The target is a DUF3263 domain-containing protein from Actinomycetota: MQTKTTAVPALEQVVRWRREQLEGSGFAPALATRVAGNTDYDLHALVELVERGCPPEFAVRILAPVEEKSAA

The starting binder is a nanobody, numbered sequentially along its chain: QVQLQESGGGLVQAGGSLRLSCAASGNTLNIYFMGWYRQAPGKEREFVAGILSSGDTLYADSVKGRFTISRDNAKNTVYLQMNSLKPEDTAVYYCAVVKRRAPYSPRFDIYWGQGTQVTVSS

The two are predicted to dock like this:
Amino acid sequence: MQTKTTAVPALEQVVRWRREQLEGSGFAPALATRVAGNTDYDLHALVELVERGCPPEFAVRILAPVEEKSAA
Amino acid sequence: QVQLQESGGGLVQAGGSLRLSCAASGNTLNIYFMGWYRQAPGKEREFVAGILSSGDTLYADSVKGRFTISRDNAKNTVYLQMNSLKPEDTAVYYCAVVKRRAPYSPRFDIYWGQGTQVTVSS
């Protein structure tokens, strides 16, 4: 179980949960950590692609947040 | 709804070439990725190649240097040029399309084609 603090942000708990789901689906720990910390990634779509045979690193590139494309 | 139509599969001898096409129709706005997966008998589906809306390409190691992906954005069509084919490339090839539901929606929809058979004989 995670540490109990009076100030632990709800976002931190969500990020930990997201990392655990990604690792459970086959993402390497470093990649799971990076992706989990950016909640603009669609976790369910990532898992769907990987379960259908997409390498995790490719799934991350395919589902990259829109801001990287043309948002500037 | 997006509809996908694959074509170009068939029987070819080892060392030969085939070109697969996949045309997307229907609601084709915000397509971010078009690509190909394959599934051989008794094996799990695996990624083959894809192209992002930016033009960046992705290839599985097993096909890199032999397969080339390209797309025609005006026709919403992706092409897979398969050269130097090997018997182990024998599989059903599935087109896949990933689109965002709206320009800034956090949700993606993933669409899969029905597949086209590629058979490489020795």

No binder here has been made or tested, so all structures and binding effects are computed predictions.

## Design 1: R100M and R107K

With R100M and R107K present, the binder's hold on the target is predicted to loosen. Both positions lie in CDR3, where R100 only grazes the target's A64, P65 and V66, and R107 its D42. The mutant cannot be placed reliably on the target, and the loss cannot be assigned to either mutation alone. We keep the starting sequence.

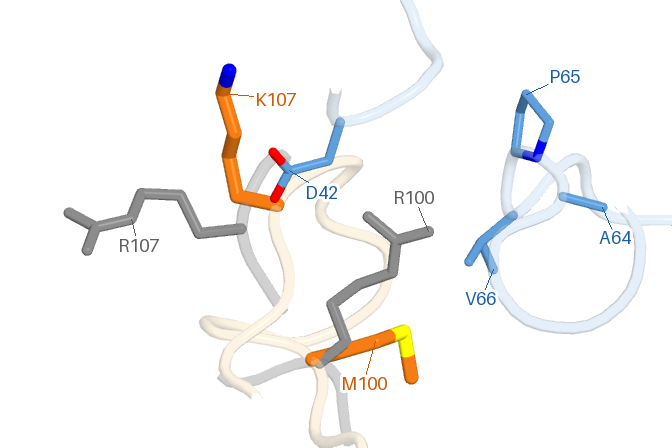
R100M and R107K near the target's D42, A64, P65 and V66, with old side chains in gray, new ones in orange and target residues in blue. Here and below, any dashes link polar atoms that lie close in one sampled model; the description keeps to bonds found in a majority of the models.

## Design 2: R100I

The sequence containing R100I is predicted to bind more loosely than the start. Arginine brushes the target's A64–V66 loop, whereas isoleucine makes no lasting contact. Both hydrophobic replacements appear in weaker designs, which suggests that a long, polar side chain suits this stretch of target backbone. R100 stays.

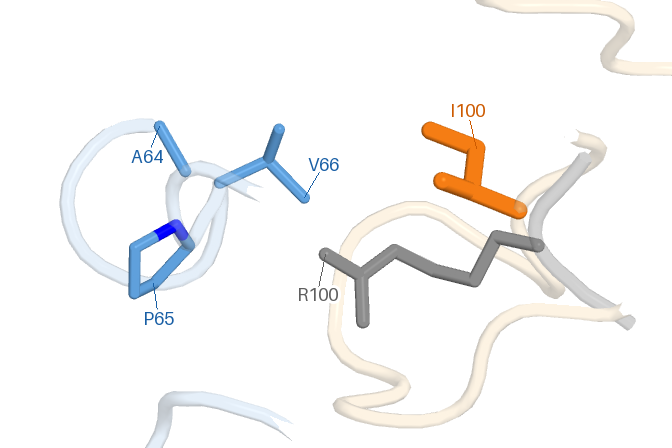
R100I beside the target's A64, P65 and V66.

## Design 3: V98W

The predicted effect of V98W on binding is a large reduction. The CDR3 valine rests against the target's I62, but with tryptophan there is no dependable binding position. The bulky indole probably does not fit the available space, and valine is retained.

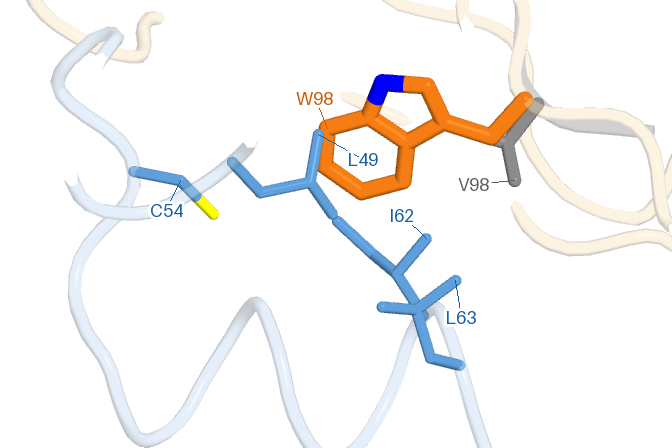
V98W, laid onto the earlier design's pose, with the target's L49, C54, I62 and L63.

## Design 4: F108L

Once F108L is introduced, the hold is expected to loosen. Like phenylalanine, leucine at this CDR3 position touches the target's L63 and hydrogen-bonds through its backbone to the target's D42. The binder's V98 shifts from the target's I62 to L63. The contacts explain little, though a flat ring may fill this site better than a branched chain. We keep F108.

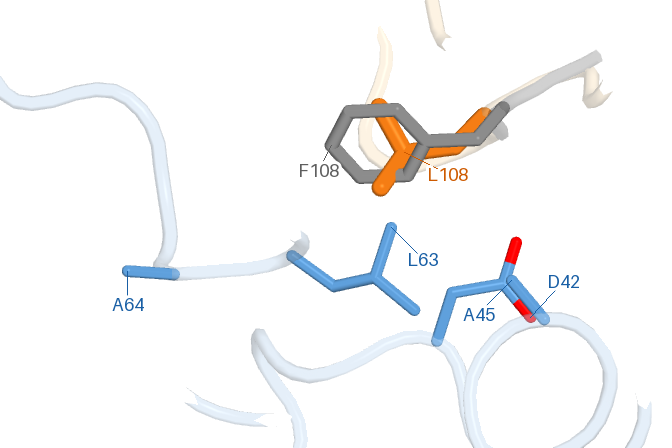
F108L among the target's D42, A45, L63 and A64.

## Design 5: L29F

The sequence containing L29F is predicted to bind about as tightly as the start. Neither side chain at this CDR1 position stays in touch with the target, so the added ring presumably has nothing to act on. The mutation is not carried forward.

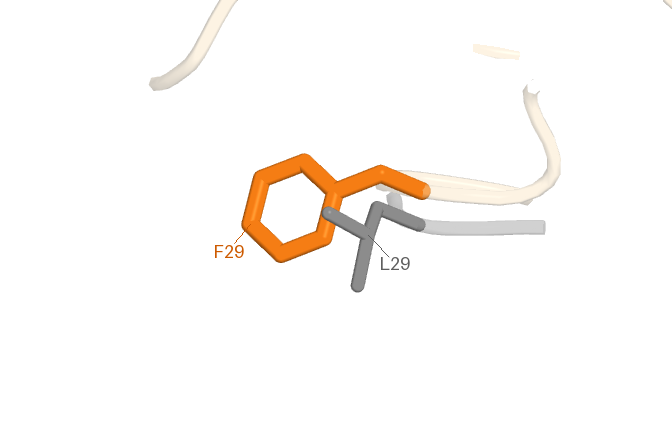
L29F, with no target residue close enough to be drawn.

## Design 6: F33W

F33W reduces predicted binding relative to the start. F33, in CDR1, lies against the target's I62, a natural pairing of hydrophobic groups. With tryptophan the binder has no clear placement, suggesting that the site is closely fitted to the smaller ring. F33 stays.

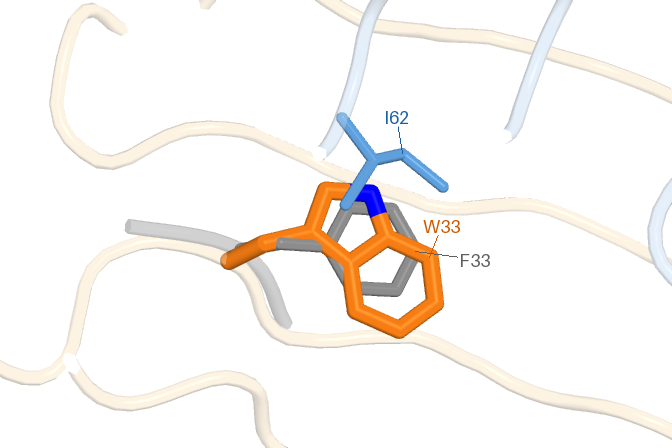
F33W next to the target's I62.

## Design 7: L52F

Provided L52F is present, the hold is predicted to tighten. Leucine at this CDR2 position touches the target's I62, and phenylalanine keeps that contact while also reaching the target's R61. An aromatic face can lie along an arginine side chain, so broader coverage of this helix is a plausible reason. This becomes the best design so far.

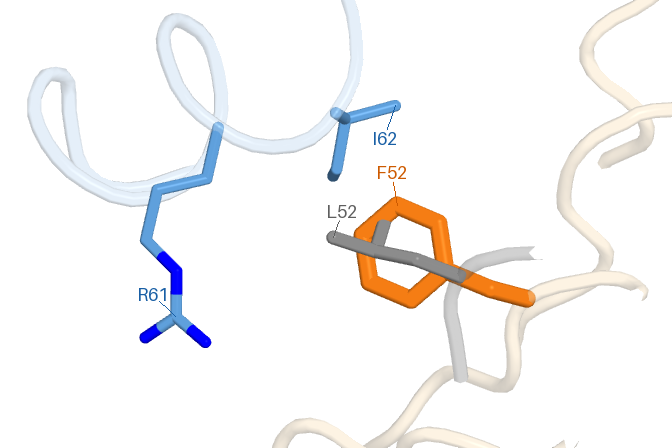
L52F beside the target's R61 and I62.

## Design 8: F52I and V98I

The sequence containing F52I and V98I is expected to bind more loosely than the best design so far. The binder's I52 keeps the target's I62 but loses R61, while I98 leaves I62 for the target's L49 and L63.

The changes spread. The binder's D56 gains a salt bridge to the target's R61, and its Y32 and Y104 reach the target's V66 and E68, respectively. Meanwhile, binder R45 loses its packing with target R52, binder W112 leaves target L49, and binder R100 loses a hydrogen bond to the backbone of target A64. Removing the ring at 52 may contribute, but the mutations cannot be separated, and neither is kept.

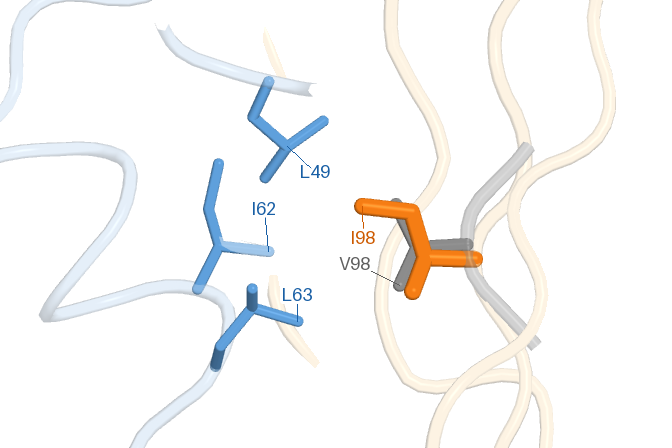
V98I among the target's L49, I62 and L63.

## Design 9: P103A and D109N

The computed effect of P103A and D109N, judged against the best design so far, is an improvement. Neither CDR3 position holds a contact with the target before or after, so contacts do not explain it. Removing proline frees the backbone and asparagine removes a negative charge, and either change might help the loop settle. Both join L52F in the best design so far.

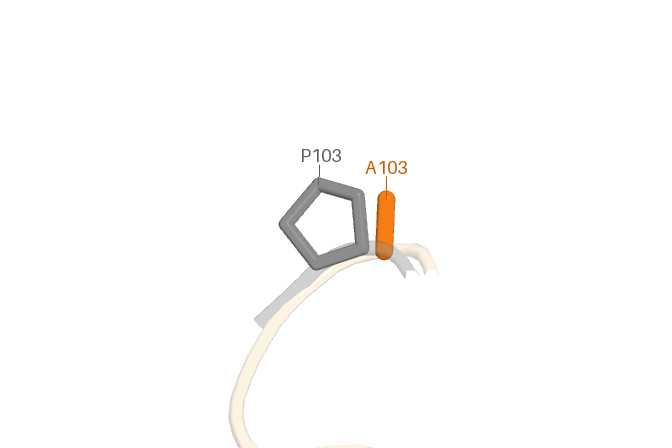
P103A, with no target residue close enough to be drawn.

## Design 10: I110H

With I110H in place, the hold is predicted to loosen. The CDR3 isoleucine sits against A45, E48 and L49 on a target helix. Histidine keeps these neighbors and adds a hydrogen bond to the backbone of A45, but the binder's W112 loses its hydrogen bond to the target's E48. An aliphatic side chain seems better suited to this partly hydrophobic surface, and I110 stays.

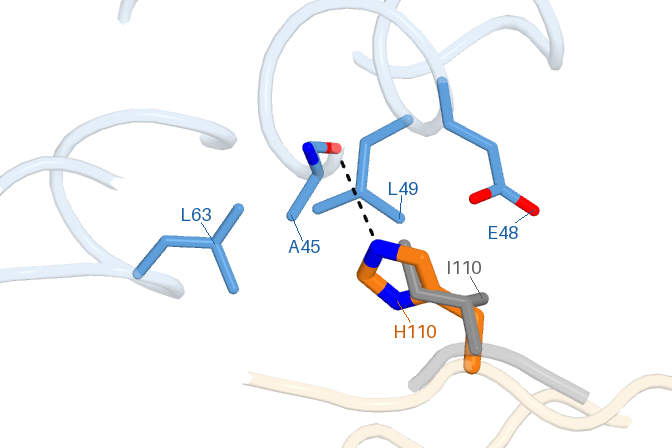
I110H with the target's A45, E48, L49 and L63.

## Design 11: F108H

The sequence containing F108H is predicted to bind about as tightly as the best design so far. Histidine preserves the contact with the target's L63 and the backbone bond to its D42, and adds a side-chain hydrogen bond to D42. The binder's Y32 gains a hydrogen bond to the backbone of the target's I62, while the binder's V98 loses touch with that residue. Since histidine is tolerated where leucine is costly, ring shape may matter more than hydrophobicity. We keep F108.

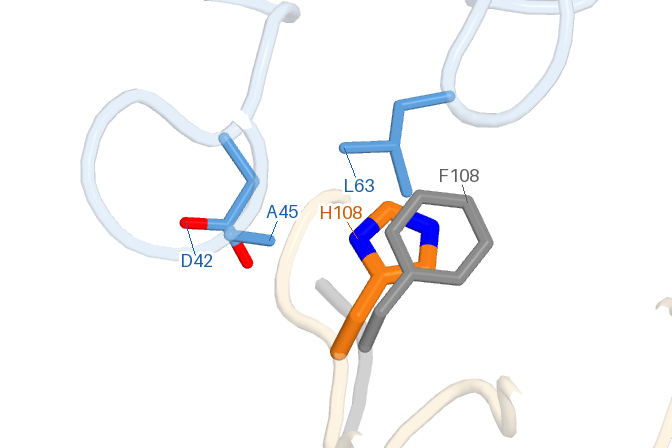
F108H near the target's D42, A45 and L63.

## Design 12: Y32R

The effect of Y32R on predicted binding is an improvement over the best design so far. The CDR1 tyrosine only skims the target's I62, whereas arginine hydrogen-bonds to the backbone of I62 and A64. The binder's R100 also gains a bond to the backbone of the target's P65. A target helix ends here, and the free carbonyl oxygens at such an end are likely good partners for a positively charged donor. Y32R is carried forward.

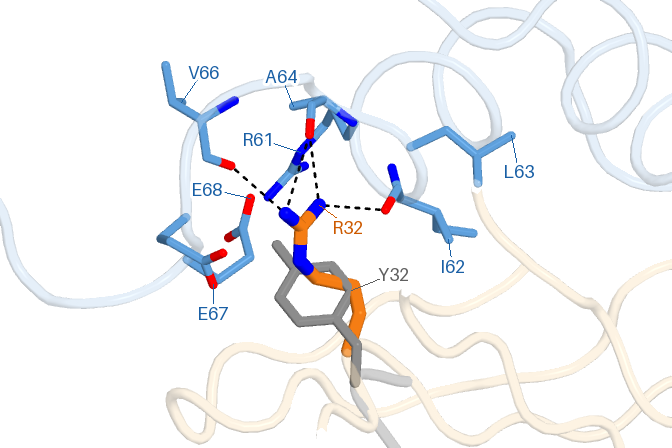
Y32R beside the target's R61–A64 and V66–E68.

## Design 13: F108W and I110V

With F108W and I110V present, the hold is expected to stay about the same. Tryptophan keeps phenylalanine's contacts and also leans on the target's D42. The shorter valine keeps the target's E48 and L49 but loses A45, and the binder's W112 slips off L49. Gains and losses may cancel, or both mutations may simply be mild. Neither is adopted.

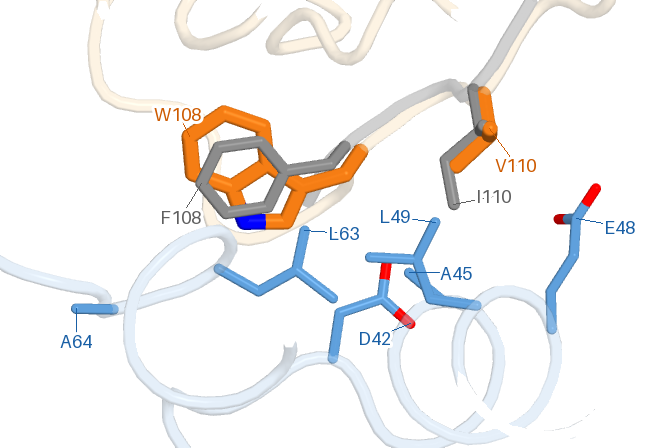
F108W and I110V with the target's D42, A45, E48, L49, L63 and A64.

## Design 14: F33R

The sequence containing F33R is predicted to bind far more loosely than the best design so far. Arginine still touches the target's I62 and adds hydrogen bonds to the backbone of R61 and I62. The binder's F47 and L58 also pick up the target's C54 and R61, respectively.

These added contacts do not account for the loss. One possibility is that a partly buried charge, next to the binder's R32 and the target's R61, costs more than the bonds return. As with tryptophan, the site seems to prefer phenylalanine's compact nonpolar ring, which we keep.

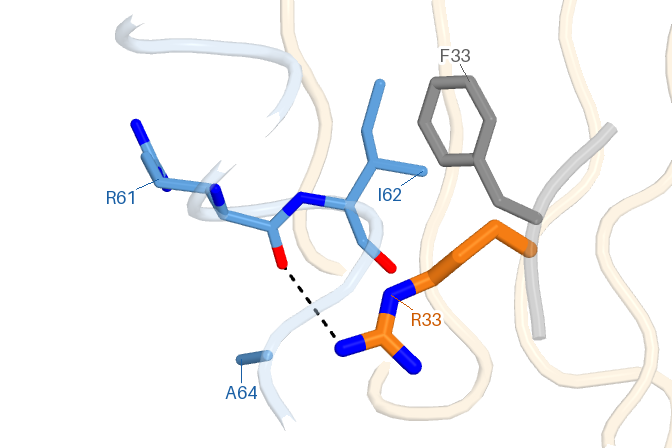
F33R near the target's R61, I62 and A64.

## Design 15: L29S and A102G

The predicted effect of L29S and A102G is roughly neutral. Position 29 in CDR1 and position 102 in CDR3 make no persistent target contact in either form. Together with L29F, this suggests that position 29 tolerates very different side chains. The best design so far is unchanged.

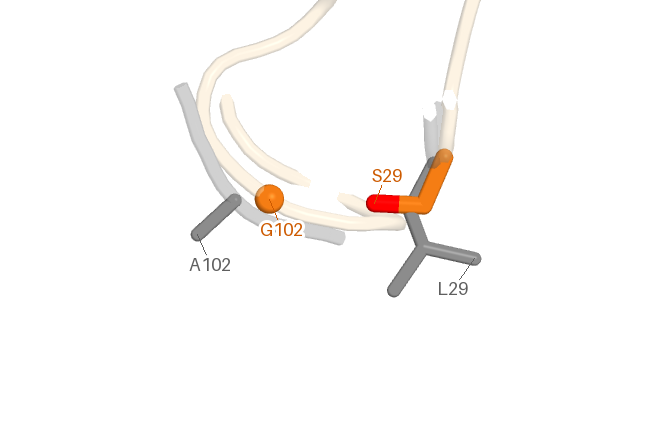
L29S and A102G, with no target residue close enough to be drawn.

## Design 16: V98F

Given V98F, the hold is predicted to loosen sharply. Valine contacts the target's I62, while the phenylalanine mutant has no trustworthy placement. This echoes V98W and points to a tight space, since even the modestly larger isoleucine appears in a weaker design, although alongside another mutation. V98 stays.

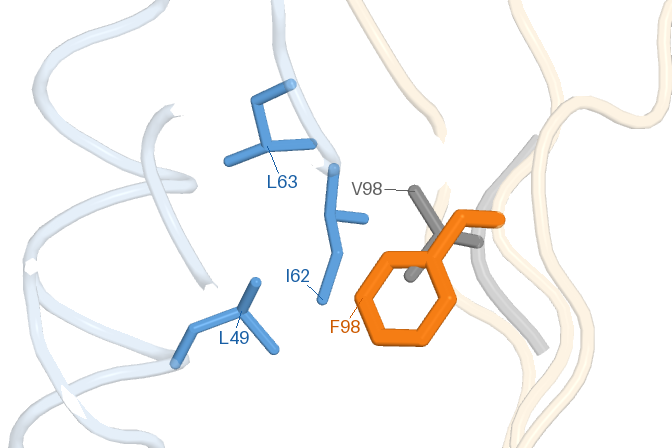
V98F with the target's L49, I62 and L63.

## Design 17: L58D

The sequence containing L58D is expected to bind far more loosely than the best design so far. The CDR2 leucine covers the target's F58 and I62. Aspartate keeps the former, loses the latter and forms a salt bridge with the target's R61. Elsewhere, the binder's F33 and F52 reach target F58, binder R107 forms a salt bridge with target D42, and binder Y37 leaves target R52. The ion pairs apparently cannot repay the cost of putting a carboxylate on a hydrophobic patch. We keep leucine.

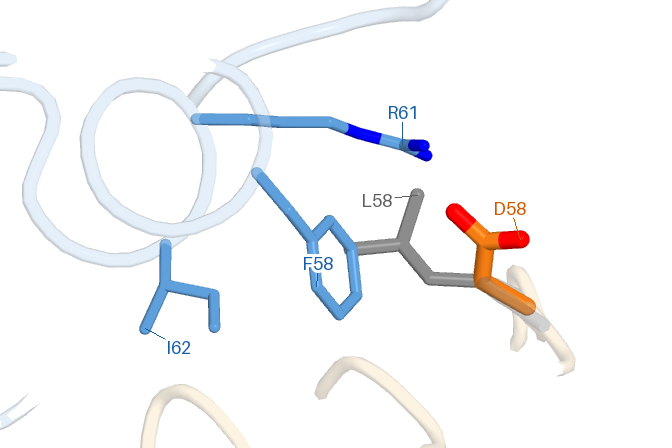
L58D beside the target's F58, R61 and I62.

## Design 18: L58F and P106V

The computed effect of L58F and P106V is a large reduction in binding. The new phenylalanine keeps the target's F58 and I62 and adds R61. In CDR3, proline only brushes the target's D40 and D42, while valine settles against D40. The binder's R32 loses its hydrogen bond to the backbone of the target's I62. Extra bulk at 58 or a less constrained CDR3 could be responsible, and neither mutation is kept.

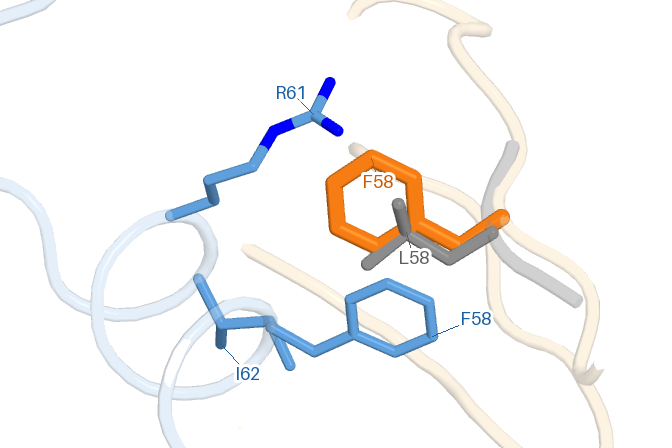
L58F with the target's F58, R61 and I62.

## What the target favors

The best design overall is design 12, which carries Y32R, L52F, P103A and D109N. It is predicted to bind far better than the start, and its interface is modelled with confidence.

Its sequence is: QVQLQESGGGLVQAGGSLRLSCAASGNTLNIRFMGWYRQAPGKEREFVAGIFSSGDTLYADSVKGRFTISRDNAKNTVYLQMNSLKPEDTAVYYCAVVKRRAAYSPRFNIYWGQGTQVTVSS

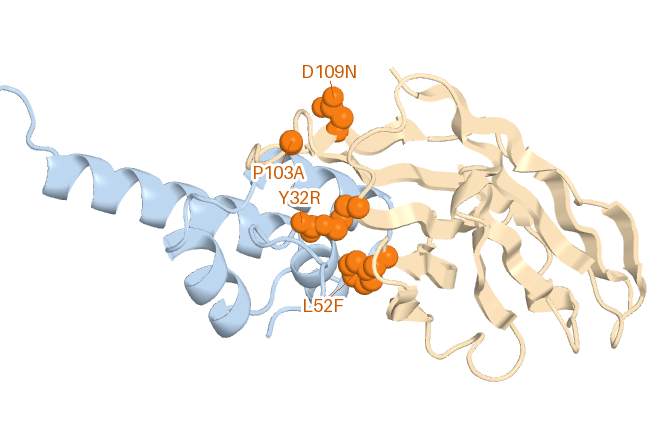
The whole final complex, with the target in pale blue, the binder in pale orange and side chains that differ from the start as orange spheres.

The predictions favor a closely fitted hydrophobic cluster around the target's I62. On the binder, this means phenylalanine at 33, phenylalanine at 52 to reach the target's R61 as well, leucine at 58 and a small valine at 98. They also favor a ring at binder position 108 against the target's L63, and an aliphatic side chain at 110 against the target's A45, E48 and L49.

Where the target's helix runs into a loop, from I62 to P65, the predictions favor binder arginines at 32 and 100 that can bond to the backbone. They also favor A103 and N109 as a pair, for reasons the contacts do not reveal. The binder's framework residues Y37, R45, F47 and W112 cover the target's E48–F58 region, but their preferences remain untested.

The predictions argue against aromatic bulk at binder position 98, a larger ring at 33, and charge at 33 or 58. New hydrogen bonds or salt bridges do not seem to make up for disturbing the hydrophobic fit around the target's I62.